Biochemist: A lysine on a strand, flanked by a tryptophan and a loop glutamate, marks this site on our target, a DUF6855 domain-containing protein.

The target sequence is: MDDVVYGSGTPEDPWILKTPPLTSEFQVWKDEANDPPALVVQVGKTRLSYQLRALEDAHEMLKSHGDWMPLGNADEGKPTKPETLEDWARSRDNPVGGYYGLRKGYRGRFANYVGPTLELLGLAELEHNARNNRIRAI

The binder is a nanobody, numbered sequentially along its chain, and starts as: EVQLVESGGGVVQPGGSLRLSCAASGFTDPPYEDAWYRQAAGIERELIASIIAPSRIRYVDSVKGRFTISRDNSENTMYLQMNSLRAEDTGLYYCARSTLLRWSRTYWGQGTLVTVSS

Predicted complex (target, then binder):
Amino acid sequence: MDDVVYGSGTPEDPWILKTPPLTSEFQVWKDEANDPPALVVQVGKTRLSYQLRALEDAHEMLKSHGDWMPLGNADEGKPTKPETLEDWARSRDNPVGGYYGLRKGYRGRFANYVGPTLELLGLAELEHNARNNRIRAI
Amino acid sequence: EVQLVESGGGVVQPGGSLRLSCAASGFTDPPYEDAWYRQAAGIERELIASIIAPSRIRYVDSVKGRFTISRDNSENTMYLQMNSLRAEDTGLYYCARSTLLRWSRTYWGQGTLVTVSS
């Protein structure tokens, strides 16, 4: 967390966060005018977008899980490991019944960006190892 | 019903200090971003400091090193310690609380006046 640049989480003043290993920086903001409302991520030239409700839904799922959960990380359409946050975020069993991602072709990598956002909000503990990081609700 | 009430404003000489408090009640949807804004006459409110968590505190450059934001969540009270006050710090100081998980809704206090006499 040491290099996180502050923000308000708006398009004009995004949150500046790092991916779980702390190796890449990204911007994230809420786009409440979108339908559905979105959590938007900009990393380099890549823009990703997730349903904003994912923050609450993931927090509730992690509380129900009651323990550390591996993050995982996978592009849209690639296999996910069971019982990871990444797998849950595209699971038929989550509250939206599938991908939280909104931009076709770019609906993966949920855990990589939403995990740090949950940590920012004080809703989760997040490991910052080089790989195989886990997350747990607070 | 939610409420934010500021207190602690007053008249102080340049170089002096004041401590502002903001009492929050009725809120049921954590987490929050809590913030202090100030408004000088004829100018839009400006954010000066915000806190999401103890390790997630933000200041604008003009107050860094002089102002300290803090929060006592068990009492739902937020503070702004203002040191080394300057004439340009004069204005109405508002606390604000924003919900973070779903919709961003910002709730405002009524403001407390700080006058730094020159």

Structural biologist: All structures and outcomes here are model predictions, so experiments might show something different. That lysine is target Lys30, and the binder's CDR3 lies against it.

Biochemist: If we swap in Arg56Lys and Leu100Tyr, does the binder hold on any differently?

Structural biologist: Yes, its predicted hold is far weaker. Originally, binder Arg56 rests on target Leu120, while binder Leu100 meets target Leu121 and hydrogen-bonds through its backbone to Lys30. The mutant has no reliable placement. Tyrosine may be too bulky here, but either mutation could be responsible.

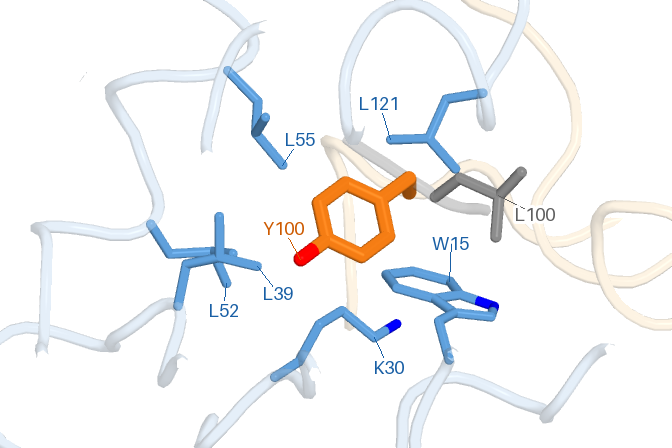
Leu100Tyr, with the old side chain gray, the new one orange, and target residues including Trp15, Lys30 and Leu121 blue. In every panel, a dashed line is a polar contact in that particular model; only those that persist from model to model count as bonds in the text.

Biochemist: Say we engineer in Arg58Asp and Ser104Lys. Gain, loss, or no real change?

Structural biologist: A large predicted loss. Binder Arg58 normally forms a salt bridge with target Asp13, and Ser104 hydrogen-bonds to target Lys30 and Glu32. No convincing complex emerges, perhaps because both mutations bring like charges together.

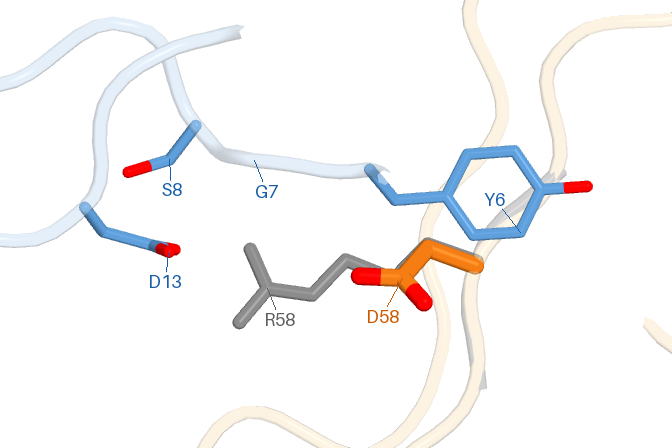
Arg58Asp laid onto the earlier pose, near target Tyr6 and Asp13.

Biochemist: What do you predict for target engagement with Pro31Ala and Arg56Tyr?

Structural biologist: Probably stronger engagement, so this becomes the template for further mutations. Binder Ala31 keeps proline's contacts with target Leu121 and Leu123, and binder Pro30 now reaches Leu123 too. Tyr56 retains target Leu120, adding packing against Val4 and Tyr6 and a backbone hydrogen bond to Tyr6. Broader nonpolar coverage may help, though neither mutation can be credited alone.

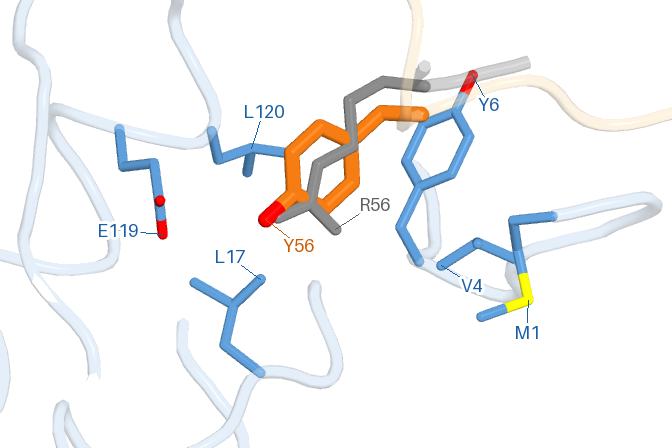
Arg56Tyr among target Val4, Tyr6 and Leu120.

Biochemist: Does the hold change with Thr99Asn and Leu100Asp?

Structural biologist: Yes, it is expected to weaken greatly. In the template, Thr99 only grazes target Lys30, but Leu100 nestles against target Trp15 and Leu121. The mutant cannot be placed with confidence; burying a carboxylate among those nonpolar groups is plausibly costly.

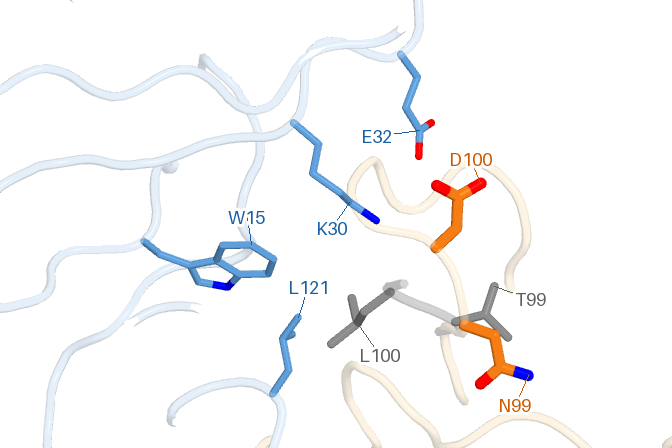
Leu100Asp and Thr99Asn laid onto the earlier pose, near target Trp15, Lys30 and Leu121.

Biochemist: Suppose we introduce Tyr56Lys and Trp103Thr. Gain, loss, or neither?

Structural biologist: No real change is predicted, and the template stays. Binder Lys56 keeps target Leu120 and trades Val4 and Tyr6 for Val5. Thr103 rests against target Glu32, which the tryptophan hardly reaches. Neither aromatic ring seems essential, although opposing effects could cancel.

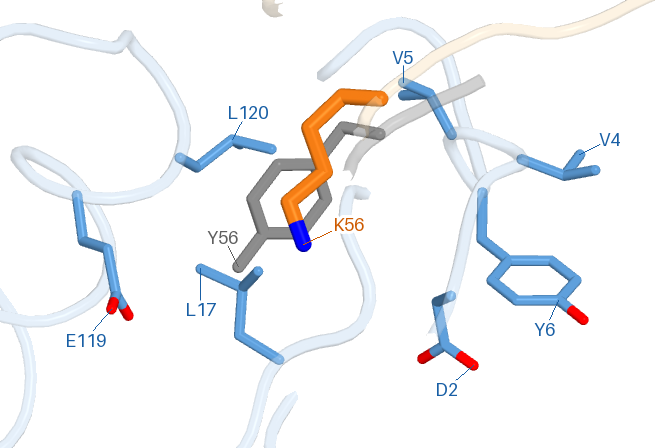
Tyr56Lys beside target Val4, Val5, Tyr6 and Leu120.

Biochemist: Predict the consequence of Ala53Ser and Trp103Ile for engagement.

Structural biologist: Probably stronger, and both mutations carry forward. Binder position 53 only brushes target Leu120 either way. Ile103 settles against the target loop at Glu32 and Pro37, and binder Arg102 gains a backbone hydrogen bond to target Lys30. A compact aliphatic group may seat CDR3 better, though the serine could contribute.

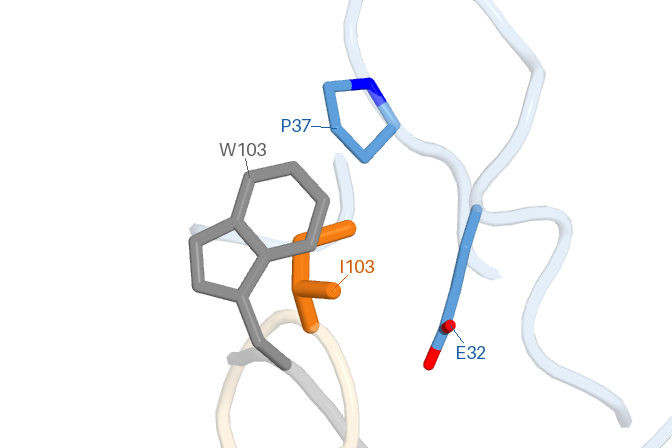
Trp103Ile beside target Glu32 and Pro37.

Biochemist: With Leu101Arg and Arg102His swapped in, is the grip any different?

Structural biologist: Yes, far weaker in the prediction. Template Leu101 lies against target Leu55, Glu56 and Leu123, while Arg102 forms a salt bridge with that glutamate. The mutant finds no dependable pose. Putting a charge against leucines while giving up an ion pair could explain that.

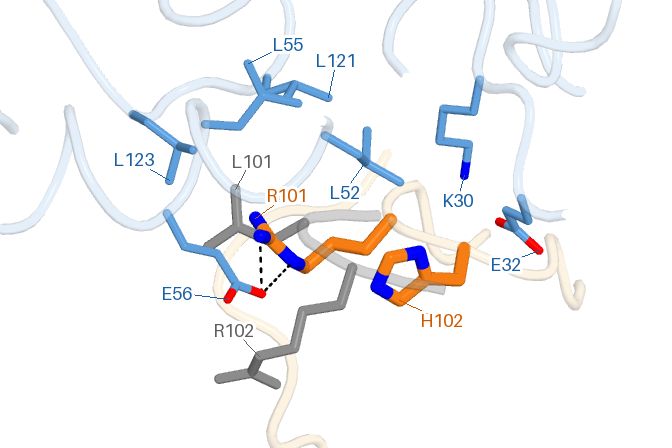
Leu101Arg and Arg102His near target Leu55, Glu56 and Leu123.

Biochemist: Say we make Tyr56Glu and Leu100Met. Does binding rise, fall or stay level?

Structural biologist: Modelled binding falls. The binder's new glutamate still touches target Leu120, and Met100 keeps target Leu121 and the backbone bond to Lys30 while reaching Trp15. However, the pose shifts and binder Pro30 leaves target Leu123. The contacts don't reveal which mutation is responsible.

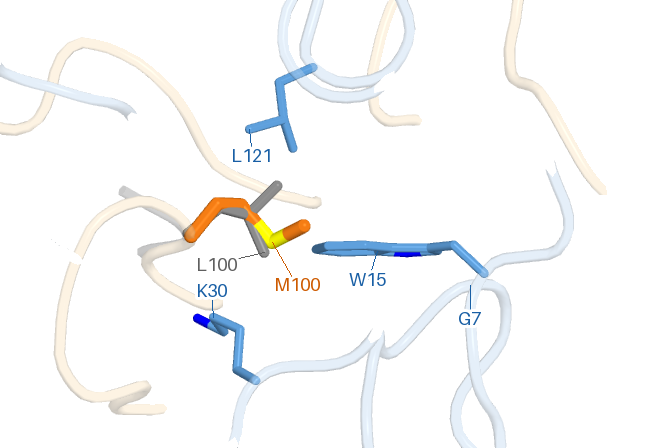
Leu100Met among target Trp15, Lys30 and Leu121.

Biochemist: How should Leu100Phe and Ser104Asp affect engagement?

Structural biologist: It is predicted to be much weaker. Binder Phe100 preserves leucine's contacts. Asp104 replaces serine's hydrogen bonds with a salt bridge to target Lys30, but sits close to negatively charged target Glu32. Binder Ile103 loses its packing and Arg102 its backbone bond. Repulsion may unsettle the loop, as might the larger ring.

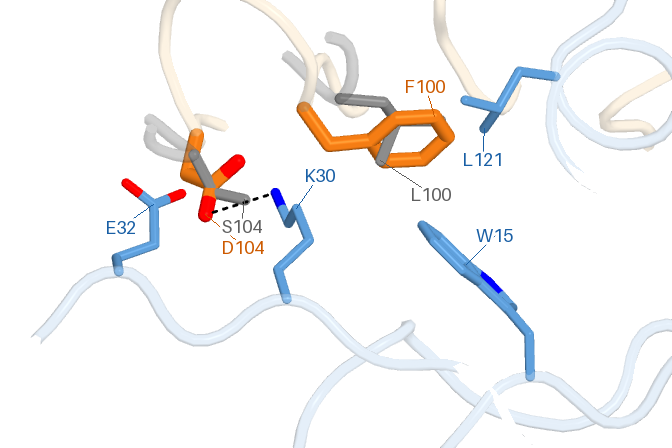
Leu100Phe and Ser104Asp with target Trp15, Lys30, Glu32 and Leu121.

Biochemist: If we swap in Tyr56Phe and Arg102Tyr, does the hold differ?

Structural biologist: Not really, by prediction, so the template stands. Binder Phe56 keeps target Leu120 and adds Leu17, while binder Pro30 leaves target His59. Tyr102 gives up the salt bridge but retains the backbone bond and lies against target Pro37, Leu52 and Arg53. That packing may compensate for the missing ion pair.

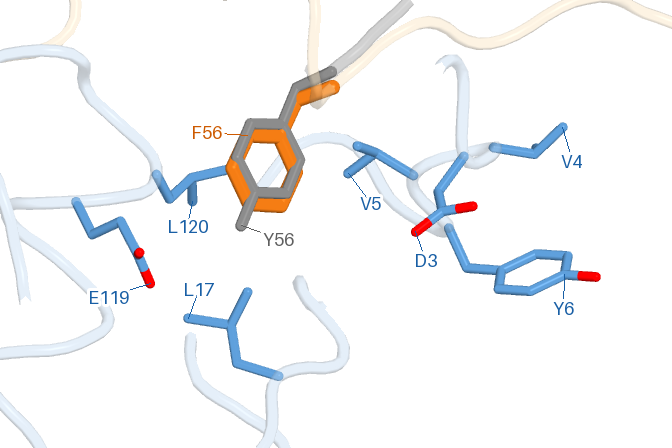
Tyr56Phe near target Tyr6, Leu17 and Leu120.

Biochemist: Now Ile57Phe with Ser104Ile: gain, loss, or little change?

Structural biologist: A computed loss. Binder Phe57 meets target Asp2, whereas isoleucine skims Val4. Ile104 still touches target Lys30 and Glu32, but without serine's hydrogen bonds, and binder Leu100 and Arg102 lose their backbone bonds too. Despite a new bond from binder Ser53 to target Leu120's backbone, the disrupted polar network seems costly.

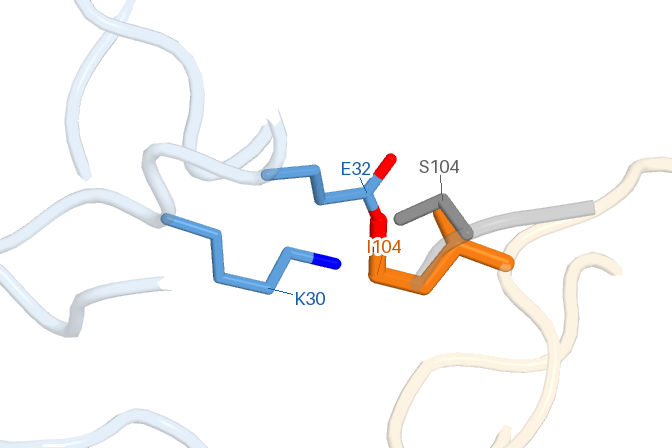
Ser104Ile beside target Lys30 and Glu32.

Biochemist: What is the forecast for engagement with Ile51Val and Arg102Ile?

Structural biologist: Probably weaker. Binder position 51 has no consistent contact either way. Ile102 loses both the salt bridge to target Glu56 and the backbone bond to Lys30, with only glancing contacts in return, which may explain the drop. Binder Ile52 also leaves target Leu120, although binder Ser53 bonds to that residue's backbone.

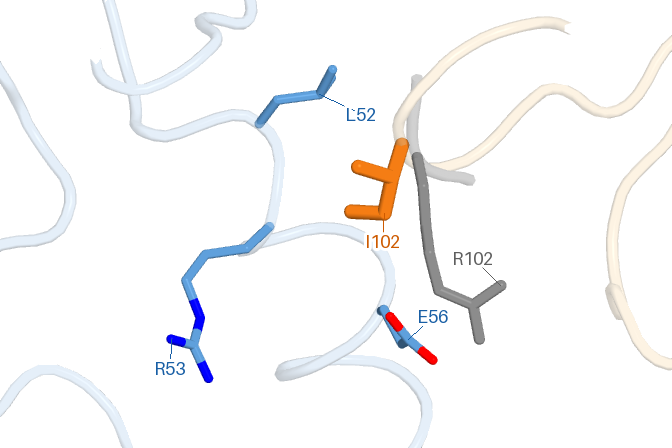
Arg102Ile near target Leu52, Arg53 and Glu56.

Biochemist: Does a mutant carrying Arg102Trp and Ser104Ile hold on differently?

Structural biologist: Yes, its expected hold is far poorer. It lacks the charge that pairs with target Glu56 and the hydroxyl that links target Lys30 and Glu32. Losing both may be too much, but there is no trustworthy pose to inspect.

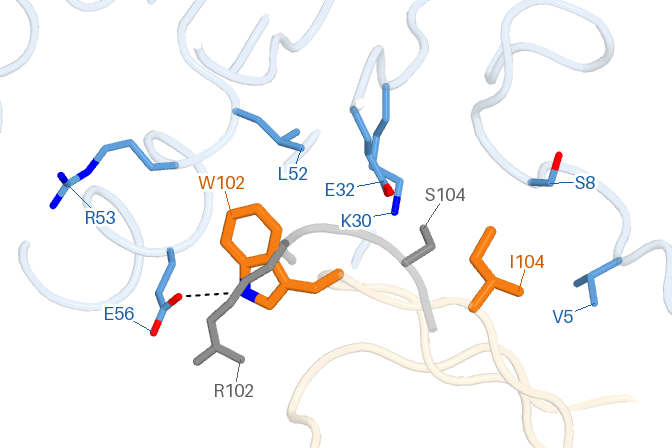
Arg102Trp and Ser104Ile with target Lys30, Glu32 and Glu56.

Biochemist: Say we build in Ile51Tyr and Ile57Leu. Gain, loss, or neither?

Structural biologist: Neither, in the model, so we keep the template. Binder position 51 still finds no stable partner. Leu57 turns a faint touch on target Val4 into a hydrogen bond between backbones, a reminder that an extra bond need not bring a net benefit.

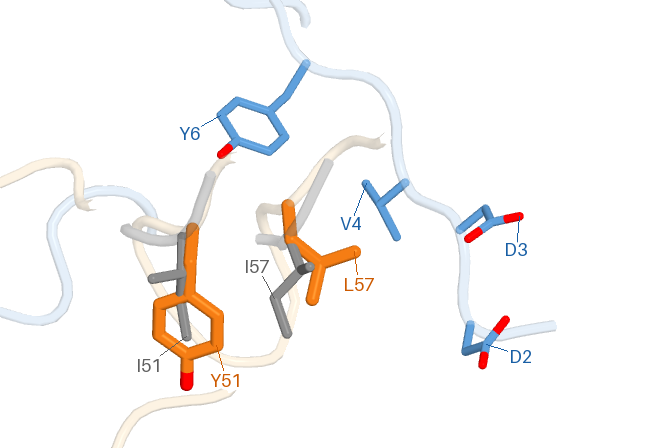
Ile57Leu and Ile51Tyr with target Asp2, Val4 and Tyr6.

Biochemist: Predict what Ser98Thr and Ile103Leu do to engagement.

Structural biologist: They probably strengthen it, and this mutant becomes the template. Binder position 98 has no lasting contact before or after, and Leu103 meets target Glu32 and Pro37 as isoleucine does. Binder Ala31 gains target Leu121, while binder Pro30 loses target His59. These small differences don't clearly explain the improvement.

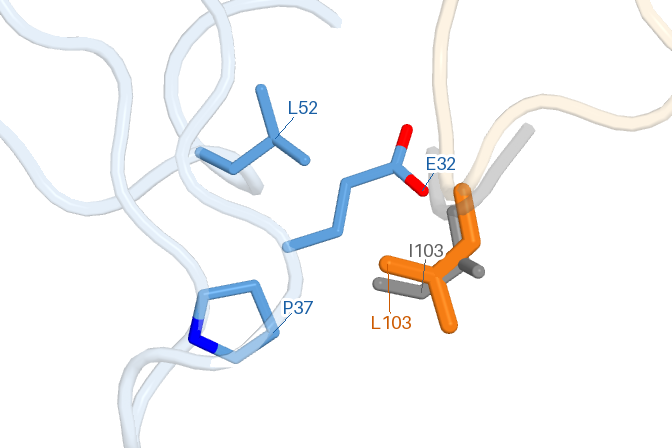
Ile103Leu beside target Glu32, Pro37 and Leu52.

Biochemist: If we put in Glu33Val and Arg58Ile, does the grip change?

Structural biologist: Not appreciably, as modelled, so neither is kept. Neither position steadily touches the target in the template. In a shifted pose, binder Val33 meets target Gly7 and Ser8, and Ile58 skims target Tyr6 and Gly7. Other contacts form with target Val5, Tyr6 and Trp15, without evident benefit.

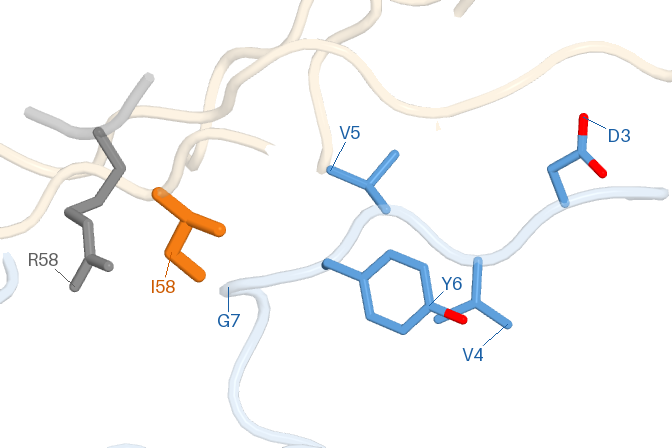
Arg58Ile near target Val5, Tyr6 and Gly7.

Biochemist: Suppose we engineer Tyr59Phe and Leu103Phe. Gain, loss, or no real change?

Structural biologist: No real change is predicted, and the template remains. Binder position 59 makes no persistent contact with either ring, and Phe103 covers target Glu32 and Pro37 like leucine. That loop apparently accepts several shapes.

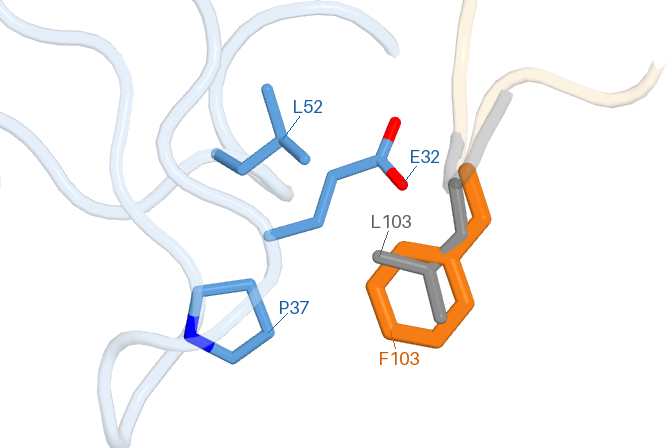
Leu103Phe beside target Glu32, Pro37 and Leu52.

Biochemist: Which design comes out best overall?

Structural biologist: The one carrying Pro31Ala, Ala53Ser, Arg56Tyr, Ser98Thr and Trp103Leu relative to the start. It is predicted to bind far better than the starting nanobody, with a confidently modelled interface.

Its sequence is: EVQLVESGGGVVQPGGSLRLSCAASGFTDPAYEDAWYRQAAGIERELIASIISPSYIRYVDSVKGRFTISRDNSENTMYLQMNSLRAEDTGLYYCARTTLLRLSRTYWGQGTLVTVSS

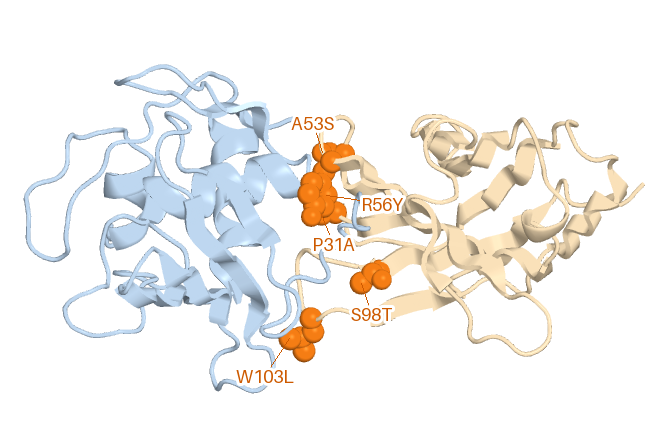
The final complex, with the target pale blue, the binder pale orange, and side chains that differ from the start as orange spheres.

Biochemist: So what does this target want from a binder?

Structural biologist: The predictions favor a CDR3 that combines hydrogen bonding with nonpolar packing. Binder Ser104 suits the oppositely charged target Lys30 and Glu32, presumably because a small hydroxyl can both accept and donate hydrogen bonds. The backbone at binder positions 100 and 102 also engages that lysine. Around this network, binder Leu100 covers target Trp15 and Leu121, and binder Leu101 covers target Leu55 and Leu123. Binder Arg102 pairs with target Glu56, though tyrosine appears a workable substitute, and leucine or phenylalanine at binder 103 suits the target's Glu32 and Pro37.

Outside CDR3, the favored designs cover target Leu120, Leu121 and Leu123 with binder Pro30, Ala31, Ile52 and Tyr56, with some latitude at 56. The predictions argue against charge at binder 100 or 101, replacing Ser104 with something bulky or charged, and dropping Arg102 without compensating contacts. Every mutant replacing Leu100 also fares worse. Since the mutations come in pairs, each of these preferences remains an inference.